The target is a peptidase inhibitor family I36 protein from Streptomyces.

Target sequence: MNIAQRIGTLTAVTLAAVAGTVTFASSANAEGTWQCSHWYEGTACARTVSGGYDVSWYKQPEADGGGAHLTEFWLECLNGYRYNSAGAFWISPYETRTYVFSIGSRGSCRAKVVDYTTSKTFYSSYAG

Starting antibody Fv, numbered sequentially along each chain: VH: QVQLQQSGPRLVRPSQTLSLTCAISGDSITNITVRWSWIRQSPSRGLEWLGRTFYLFYWRNYYAVSVKSRITVNPDTSRNQFTLQLNSVTPEDTALYYCARLNLNYSDDDSRMYWGQGTLVTVSS VL: QSALTQPASVSGSPGQSITISCTGTSSDVGNLMDASWYQQHPDKAPKVLLDDVSQRPSGVSSRFSGSKSGNTASLTISGLQAEDQADYHCSSLDEDGDLVFGGGTKLTVL

This is the structural model for those sequences.
Amino acid sequence: MNIAQRIGTLTAVTLAAVAGTVTFASSANAEGTWQCSHWYEGTACARTVSGGYDVSWYKQPEADGGGAHLTEFWLECLNGYRYNSAGAFWISPYETRTYVFSIGSRGSCRAKVVDYTTSKTFYSSYAG
Amino acid sequence: QVQLQQSGPRLVRPSQTLSLTCAISGDSITNITVRWSWIRQSPSRGLEWLGRTFYLFYWRNYYAVSVKSRITVNPDTSRNQFTLQLNSVTPEDTALYYCARLNLNYSDDDSRMYWGQGTLVTVSS
Amino acid sequence: QSALTQPASVSGSPGQSITISCTGTSSDVGNLMDASWYQQHPDKAPKVLLDDVSQRPSGVSSRFSGSKSGNTASLTISGLQAEDQADYHCSSLDEDGDLVFGGGTKLTVL
């Protein structure tokens, strides 16, 4: 992976995870409920899905009206595992973006939402 | 490996401008995942964040309220470095000054922040 | 007054475990899910021990571990050694994305 692919130049679109080439019969997760944390700027959520983890970010407008923000998902797990998404995306106020980390079961994990426009970072509650 | 090398004078007279430079190796000052910061440390105030500059389509600057009226952080892309200017200094600005690289998108084996070596600046008559 | 509160000092004997707390004291500092910890020996720059509560960079001893409960992040040092005697700082990003530090904790190894 090179740095140019991690940044992305696209408008607000849903990006699929780039999974590694090695697949094992990893334990499936039980599908869970959304585990969310609410911030002034939006709501970050994570849940288990059978193939890994689903994450979401709902963007609220900020006090200054706000425009589209360049944003990226990470998944952070209590076992030390960390995984970034396939690249950054643009999200506008009142949009919800989701992403699936197809990594199998990794125990308790949370979404990390990095807002490059504001330099702020937001987190969901742990799922799994 | 990222390294930050600081330079600048160690003695500044009251009412003058404190000016320090941080040279970057192992990363580009235009890396959009990174925030280029100045931090100072004194016995009375401990570690104190002063401000940051970073590039996202254009240069952006954010400064701590306590110094906002006196501070400028300037990037220099041609030299891959950034400077701190703190105007109208008083003896209360005597501190150990650090530049720092804060990466919003760091990897598992890395750290969020890299620190420069520090520069002790004394403000006195 | 710092938005992150640490005890001014802690002490322990070689081989013991000690814990240093870092508590958010205002709404400007979030829930410390991004807490970082630094070790600083005299006349040295701070060295990162932990990021994001518990993530240890390469080269940091596994004797350093981190946890969080509510608005309090904790650094635990197990198997205390003489060279652990240093100042310890915590940090977090506030609601504006600005870096905030705790007041620091001096650890004395007895």
């Amino acid at each position: 992976m090179n740095i140019a692919q991690r940044i992305g130049t696209l408008t607000a679109v849903t990006l699929a995870a780039v999974a590694g080439t090695v697949t094992f019969a990893s334990s499936a997760n039980a599908e869970g409920t959304w585990q969310c944390s609410h911030w002034y700027e939006g709501t970050a959520c994570a849940r288990t899905v059978s193939g890994g983890y689903d994450v979401s970010w709902y963007k609220q407008p900020e006090a200054d009206g706000g425009g589209a923000h360049l944003t990226e998902f990470w998944l952070e797990c209590l076992n030390g595992y960390r995984y970034n998404s396939a690249g950054a995306f643009w999200i506008s106020p009142y949009e919800t973006r989701t992403y699936v980390f197809s990594i199998g079961s990794r125990g308790s994990c949370r979404a990390k939402v990095v807002d490059y426009t504001t330099s702020k970072t937001f987190y969901s509650s742990y799922a799994g | 490996q990222v390294q930050l090398q600081q330079s600048g004078p160690r003695l500044v007279r009251p009412s003058q401008t404190l000016s320090l430079t941080c040279a970057i190796s192992g990363d580009s000052i235009t890396n959009i995942t990174v925030r280029w910061s100045w931090i100072r440390q004194s016995p009375s105030r401990g570690l104190e964040w002063l401000g940051r500059t970073f590039y996202l389509f254009y240069w952006r600057n954010y400064y701590a309220v306590s110094v906002k009226s006196r501070i400028t952080v300037n990037p220099d892309t041609s030299r891959n470095q950034f400077t701190l200017q703190l105007n109208s200094v008083t003896p209360e600005d005597t501190a150990l000054y650090y530049c720092a690289r804060l990466n919003l998108n760091y990897s598992d084996d890395d750290s969020r922040m890299y620190w420069g070596q520090g520069t002790l600046v004394t403000v006195s008559s | 007054q710092s938005a992150l509160t640490q005890p001014a000092s802690v002490s322990g004997s070689p081989g013991q475990s000690i814990t240093i707390s870092c508590t958010g004291t205002s709404s400007d500092v979030g829930n410390l899910m991004d807490a970082s910890w630094y070790q600083q020996h005299p006349d040295k720059a701070p060295k990162v021990l932990l990021d994001d509560v518990s993530q240890r960079p390469s080269g940091v001893s596994s004797r350093f571990s981190g946890s969080k409960s509510g608005n309090t992040a904790s650094l635990t040092i197990s198997g205390l050694q003489a060279e652990d005697q240093a100042d310890y700082h915590c940090s977090s990003l506030d609601e504006d994305g600005d870096l905030v530090f705790g007041g620091g904790t001096k650890l004395t190894v007895l």

Every structure and outcome described here is a prediction, and none rests on a measurement.

## Variant 1: heavy 57 and light 55

What happens when the starting design takes heavy F57E + light Q55F? Predicted binding becomes far stronger, and this variant is now the parent sequence.

The starting design cannot be placed reliably on the target, so there are no earlier contacts to compare. In the variant, heavy E57 in CDR-H2 rests against target W90, while light F55 in CDR-L2 lies across target E76, C77, G80 and R82. A flat ring plausibly suits that patch, since glycine leaves the backbone exposed and long charged side chains offer nonpolar stems. Because the mutations arrive together, neither can take the credit alone.

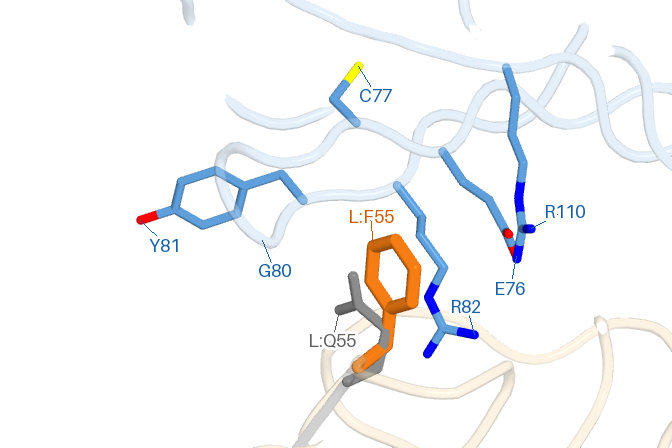
Light Q55F beside target E76, C77, G80 and R82, with the old side chain in gray, the new one in orange and target residues in blue. Dashes in these pictures mark polar contacts in a single prediction; a bond that most other predictions lack is treated as absent in the text.

## Variant 2: heavy 105 and 108

How does CDR-H3 respond to heavy N105F + D108K? Computed binding goes down sharply, and the parent sequence stays.

Heavy N105 both packs against and hydrogen bonds to target W74 and Y116. Phenylalanine keeps the packing and extends it to target E72 and N84, but cannot form those bonds. Heavy D108 has a salt bridge to target R82 and a hydrogen bond to its backbone, whereas lysine retains only the contact with target Y81. The backbone of heavy S107 also lets go of target R82. Lost polar pairing at either mutated site could explain the drop.

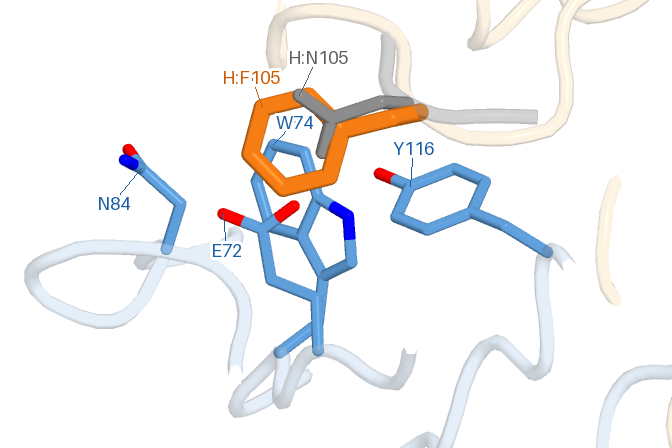
Heavy N105F with target E72, W74, N84 and Y116.

## Variant 3: light 93 and 95

What would you expect from light L93I + E95S, both in CDR-L3? The variant outperforms the parent sequence in silico, and both mutations carry forward.

Locally, little changes. Light 93 grazes target S119 as either leucine or isoleucine, and light 95 keeps the hydrogen bond from its backbone to target K120. Farther away, the backbone of heavy Y106 gains a hydrogen bond to target R82, while its side chain loses one to target K112. Heavy D108 gives up its packing against target Y81 and its bond to the backbone of target R82. This mixed exchange does not clearly explain the gain.

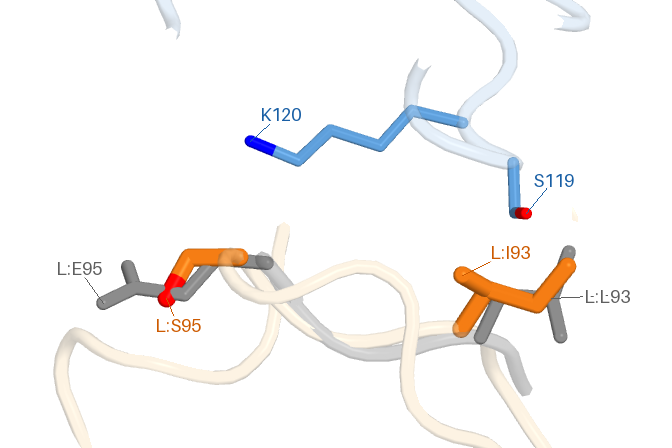
Light L93I + E95S near target S119 and K120.

## Variant 4: heavy 105

Suppose the only mutation is heavy N105W: which way does the prediction move? Predicted binding is much weaker, so asparagine stays.

Tryptophan still lies against target W74 and Y116, but trades asparagine's hydrogen bonds to them for one to target E72. Light D51 gains a salt bridge to target R82, while the backbone of heavy Y106 loses its bond to that arginine. This variant isolates heavy 105 and suggests that a compact amide, bonded to the polar groups of the target's aromatic side chains, fits better than a bulky ring.

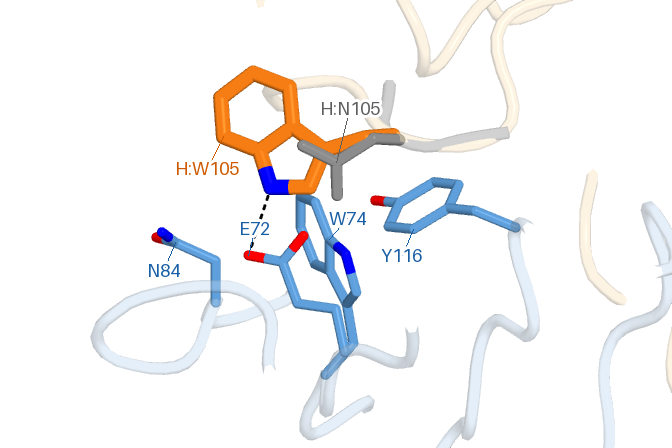
Heavy N105W among target E72, W74, N84 and Y116.

## Variant 5: heavy 112

Does exchanging one positive side chain for another, heavy R112K, make a difference? Computed binding goes up, and the mutation joins the parent sequence.

Neither arginine nor lysine at this CDR-H3 position keeps a lasting contact with the target. An effect on the shape of the loop is possible, but the contacts offer no explanation.

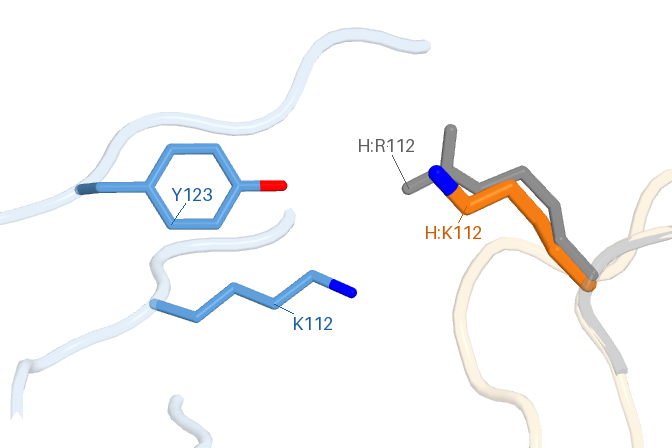
Heavy R112K, shown with the target's K112 and Y123.

## Variant 6: heavy 35 and 105

What comes of introducing a pair of phenylalanines, heavy R35F + N105F? This variant underperforms in silico by a wide margin and is set aside.

In the parent sequence, heavy R35 in CDR-H1 hydrogen bonds to the backbone of target Y116 and to target S119, against which it also packs. Heavy N105 bonds to target W74 and Y116. Phenylalanine side chains can supply none of these bonds, which may be why the variant has no dependable placement on the target. The share owed to heavy R35F is unknown.

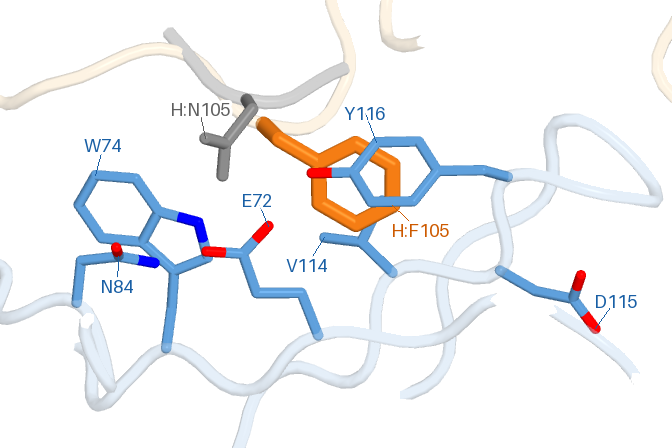
Heavy N105F, laid onto the parent sequence's pose, near target E72, W74, N84 and Y116.

## Variant 7: heavy 57

And if heavy E57G removes a side chain altogether? Predicted binding is weaker, and the parent sequence keeps its glutamate.

Heavy E57 leans on target W90, whereas glycine makes no persistent contact with the target. The side chain probably contributes through that packing, although glycine may also make CDR-H2 more flexible.

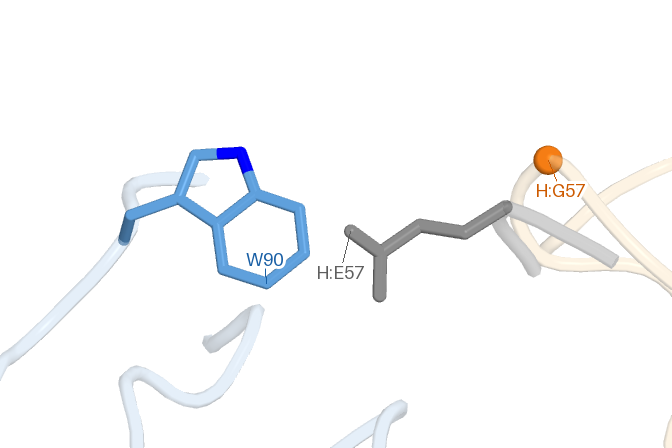
Heavy E57G next to target W90.

## Variant 8: light 33 and 55

Where does light M33E + F55I leave the design? Computed binding goes down, so neither mutation is kept.

Light M33 in CDR-L1 nestles against target W39 and Y123, and its backbone hydrogen bonds to target R110. Glutamate forms a salt bridge with that arginine and still touches target Y123, but loses target W39 and the backbone bond. At light 55, isoleucine reaches target R82 but no longer E76 or G80.

The neighbors change too: light D34 leaves target Y123, and light D52 loses its packing against target E76 and its backbone bond to target R110. The new salt bridge apparently cannot make up for these losses.

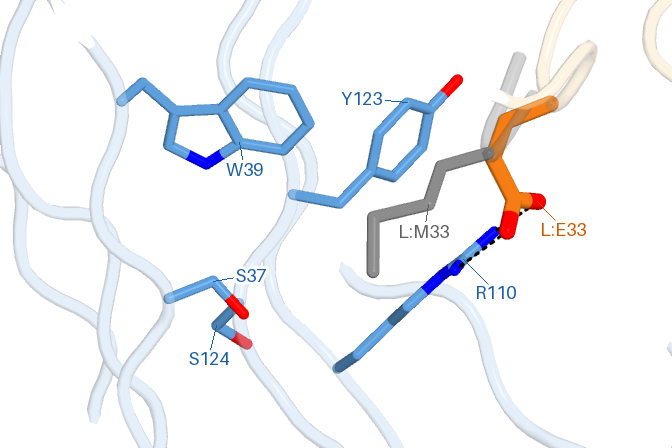
Light M33E with target W39, R110 and Y123.

## Variant 9: heavy 60 and light 33

How does heavy R60G + light M33I compare? Its predicted binding is far weaker, leaving the parent sequence unchanged.

Heavy R60 only brushes target T117, and glycine has no stable contact. Light I33 keeps target Y123 but loses methionine's contact with target W39 and the backbone bond to target R110. Light D34 and D52 shed the same contacts as in variant 8, while heavy N105 gains a hydrogen bond to target E72. The recurring losses suggest that long, flexible, nonpolar methionine helps seat the light chain, though heavy R60G may account for part of the drop.

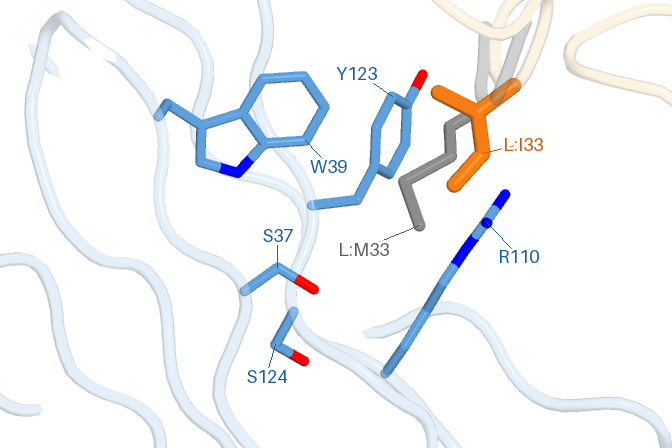
Light M33I beside target W39, R110 and Y123.

## Variant 10: heavy 52

What does heavy R52T do by itself in CDR-H2? Computed binding goes down steeply, and arginine is retained.

Heavy R52 makes only glancing contact with target T118 and S119, and threonine holds no regular contact. On the other chain, light D52 loses its packing against target E76 and K112 and its backbone bond to target R110. The arginine's own contacts hardly explain so large an effect, so it may help to position the surrounding loops.

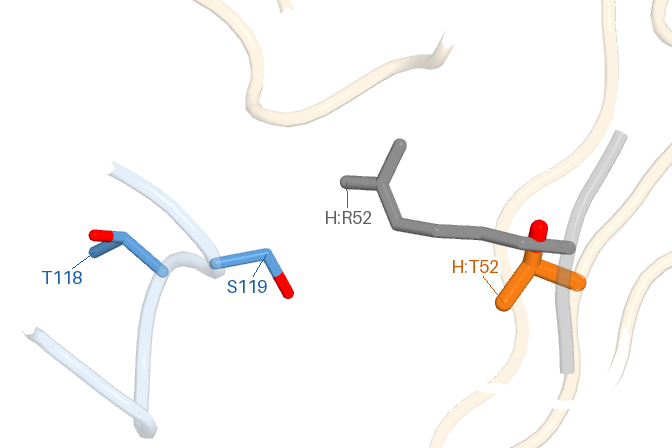
Heavy R52T near target T118 and S119.

## Variant 11: heavy 105 and light 55

What is the effect of heavy N105D + light F55L? The variant greatly underperforms the parent sequence in silico and is not carried forward.

No reliable arrangement of the complex emerges, so we can reason only from the old contacts. Aspartate matches asparagine's size, but lacks its hydrogen bond donor beside target W74 and Y116 and would bring a negative charge near target E72. Leucine lacks the ring that covers target E76, G80 and R82. Either change, or both, could be responsible.

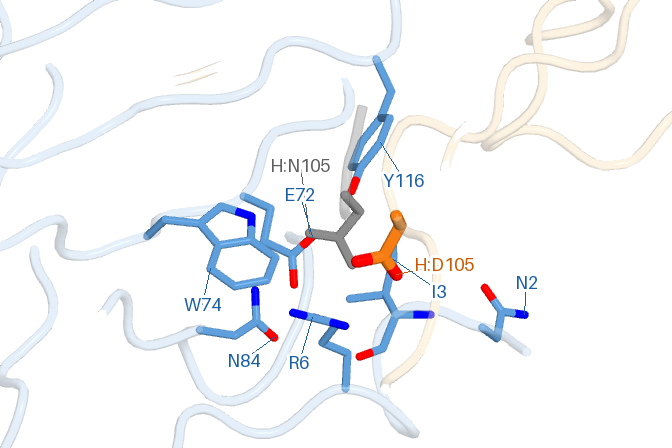
Heavy N105D with target E72, W74, N84 and Y116.

## Variant 12: light 55 and 96

What if the pairing is instead light F55L + D96R? Predicted binding is much weaker, and the parent sequence stands.

Like isoleucine, leucine at light 55 keeps target R82 and loses target E76 and G80. Light D96 skims target T118 and K120, while arginine skims only the lysine, putting like charges near each other. Light D52 also stops packing against target K112. Reduced coverage and charge repulsion are both plausible causes, and this variant does not separate them.

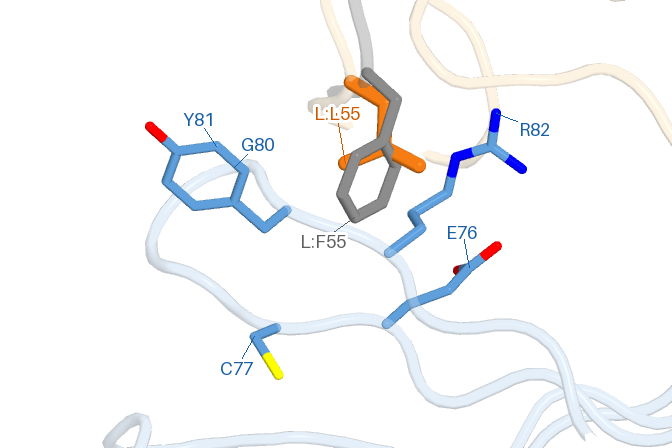
Light F55L by target E76, G80 and R82.

## Variant 13: heavy 35 and light 52

How does the design fare with heavy R35Q + light D52E? Computed binding goes down a long way, and both mutations are dropped.

In the parent sequence, light D52 forms a salt bridge with target K112, hydrogen bonds to target Y123 and bonds through its backbone to target R110, all while sitting against the like-charged target E76. Glutamate keeps the charge but may be too long for this spot. Glutamine at heavy 35 may be too short to reproduce arginine's bonds to target Y116 and S119. The variant's placement is too uncertain to check either idea.

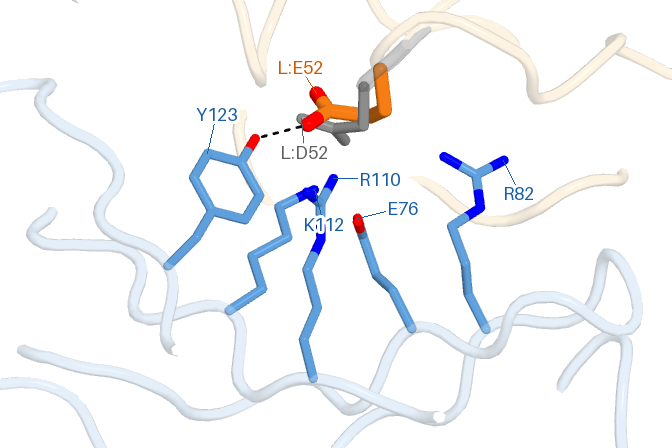
Light D52E among target E76, R110, K112 and Y123.

## Variant 14: heavy 107 and light 52

Which way does heavy S107N + light D52R go? It underperforms heavily in silico, so the parent sequence remains.

Arginine might relieve the repulsion between light D52 and target E76, but it would forfeit the salt bridge to target K112 and add positive charge near that lysine and target R110. Heavy S107 has only faint contact with target W74 and R82, and asparagine would need more room there. With no trustworthy model of this complex, the charge reversal is a reasonable suspect but an unproven one.

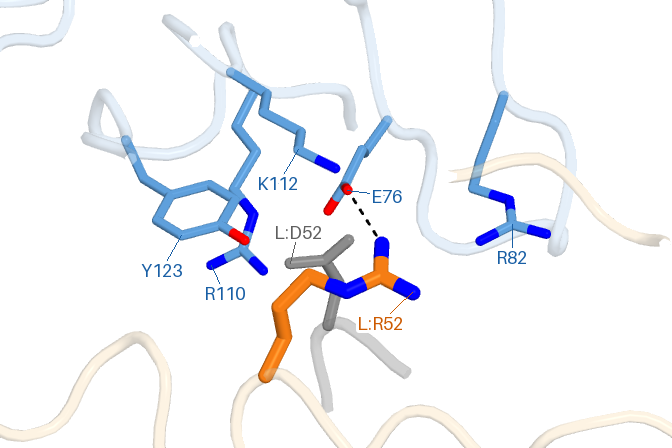
Light D52R with target E76, R82, R110, K112 and Y123.

## Variant 15: heavy 105 and light 95

What follows from a tryptophan on each chain, heavy N105W + light S95W? Predicted binding is far weaker, and neither mutation is adopted.

Heavy W105 again exchanges the hydrogen bonds to target W74 and Y116 for one to target E72, while packing against target W74, N84 and Y116. Light W95 keeps its backbone bond to target K120 and adds contact with target W39. Light D52 gains a salt bridge to target R82 but stops packing against target K112, and heavy Y106 loses its backbone bond to target R82. Heavy N105W alone causes a large drop in variant 4, so little can be concluded about light S95W.

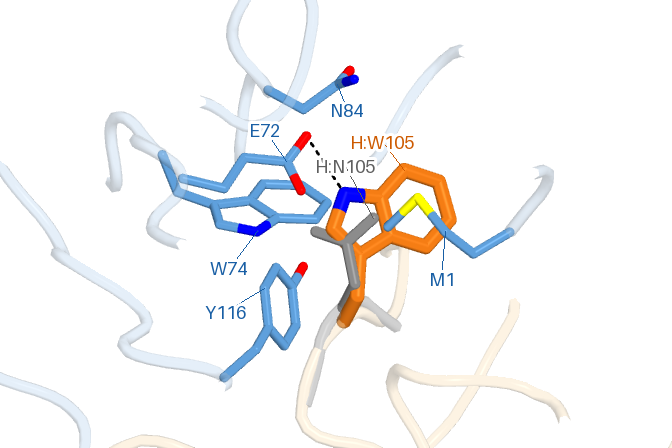
Heavy N105W beside target E72, W74, N84 and Y116.

## What the predictions favor

The best design overall is variant 5, carrying heavy F57E + R112K and light Q55F + L93I + E95S. Its predicted binding is far stronger than that of the starting design, and its interface is modelled with confidence.

Final sequence: VH: QVQLQQSGPRLVRPSQTLSLTCAISGDSITNITVRWSWIRQSPSRGLEWLGRTFYLEYWRNYYAVSVKSRITVNPDTSRNQFTLQLNSVTPEDTALYYCARLNLNYSDDDSKMYWGQGTLVTVSS VL: QSALTQPASVSGSPGQSITISCTGTSSDVGNLMDASWYQQHPDKAPKVLLDDVSFRPSGVSSRFSGSKSGNTASLTISGLQAEDQADYHCSSIDSDGDLVFGGGTKLTVL

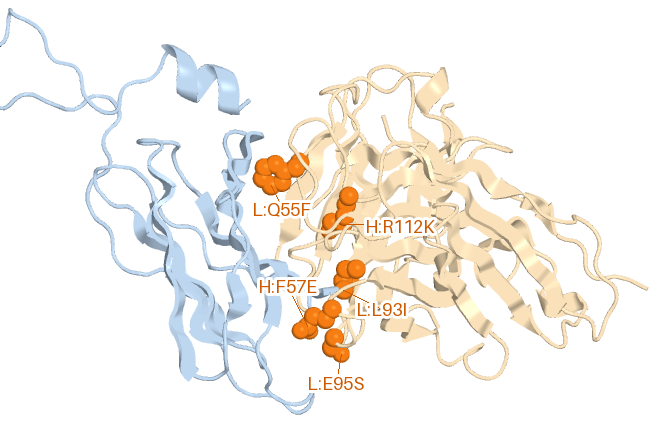
The whole final complex, with the target in pale blue, the binder in pale orange and side chains that differ from the start as orange spheres.

On the heavy chain, the predictions favor a small, neutral amide at 105 to hydrogen bond with target W74 and Y116. Heavy T33, L56 and L104 pack around the same tyrosine, and heavy R35 supplies a long donor to its backbone and to target S119. Heavy Y106 holds target R82, and glutamate is preferred to glycine at heavy 57, against target W90. Arginine at heavy 52 and lysine at heavy 112 are favored despite little or no direct contact.

On the light chain, they favor an aromatic ring at 55 over target E76, G80 and R82, methionine at 33 against target W39 and Y123, and a short acid at 52 facing target K112 and Y123. Light D34 adds packing against target Y123, and light S95 reaches target K120 through its backbone. These preferences are less certain, because every light mutation comes paired with another change.

The predictions argue most directly against tryptophan at heavy 105, threonine at heavy 52 and glycine at heavy 57. Paired mutations also caution against phenylalanine or aspartate at heavy 105, aliphatic side chains at light 55, charge reversals at heavy 108 or light 96, and replacing heavy R35, light M33 or light D52. On this target, they favor keeping well-matched hydrogen bonds and packing over trading them for bulk or a new salt bridge.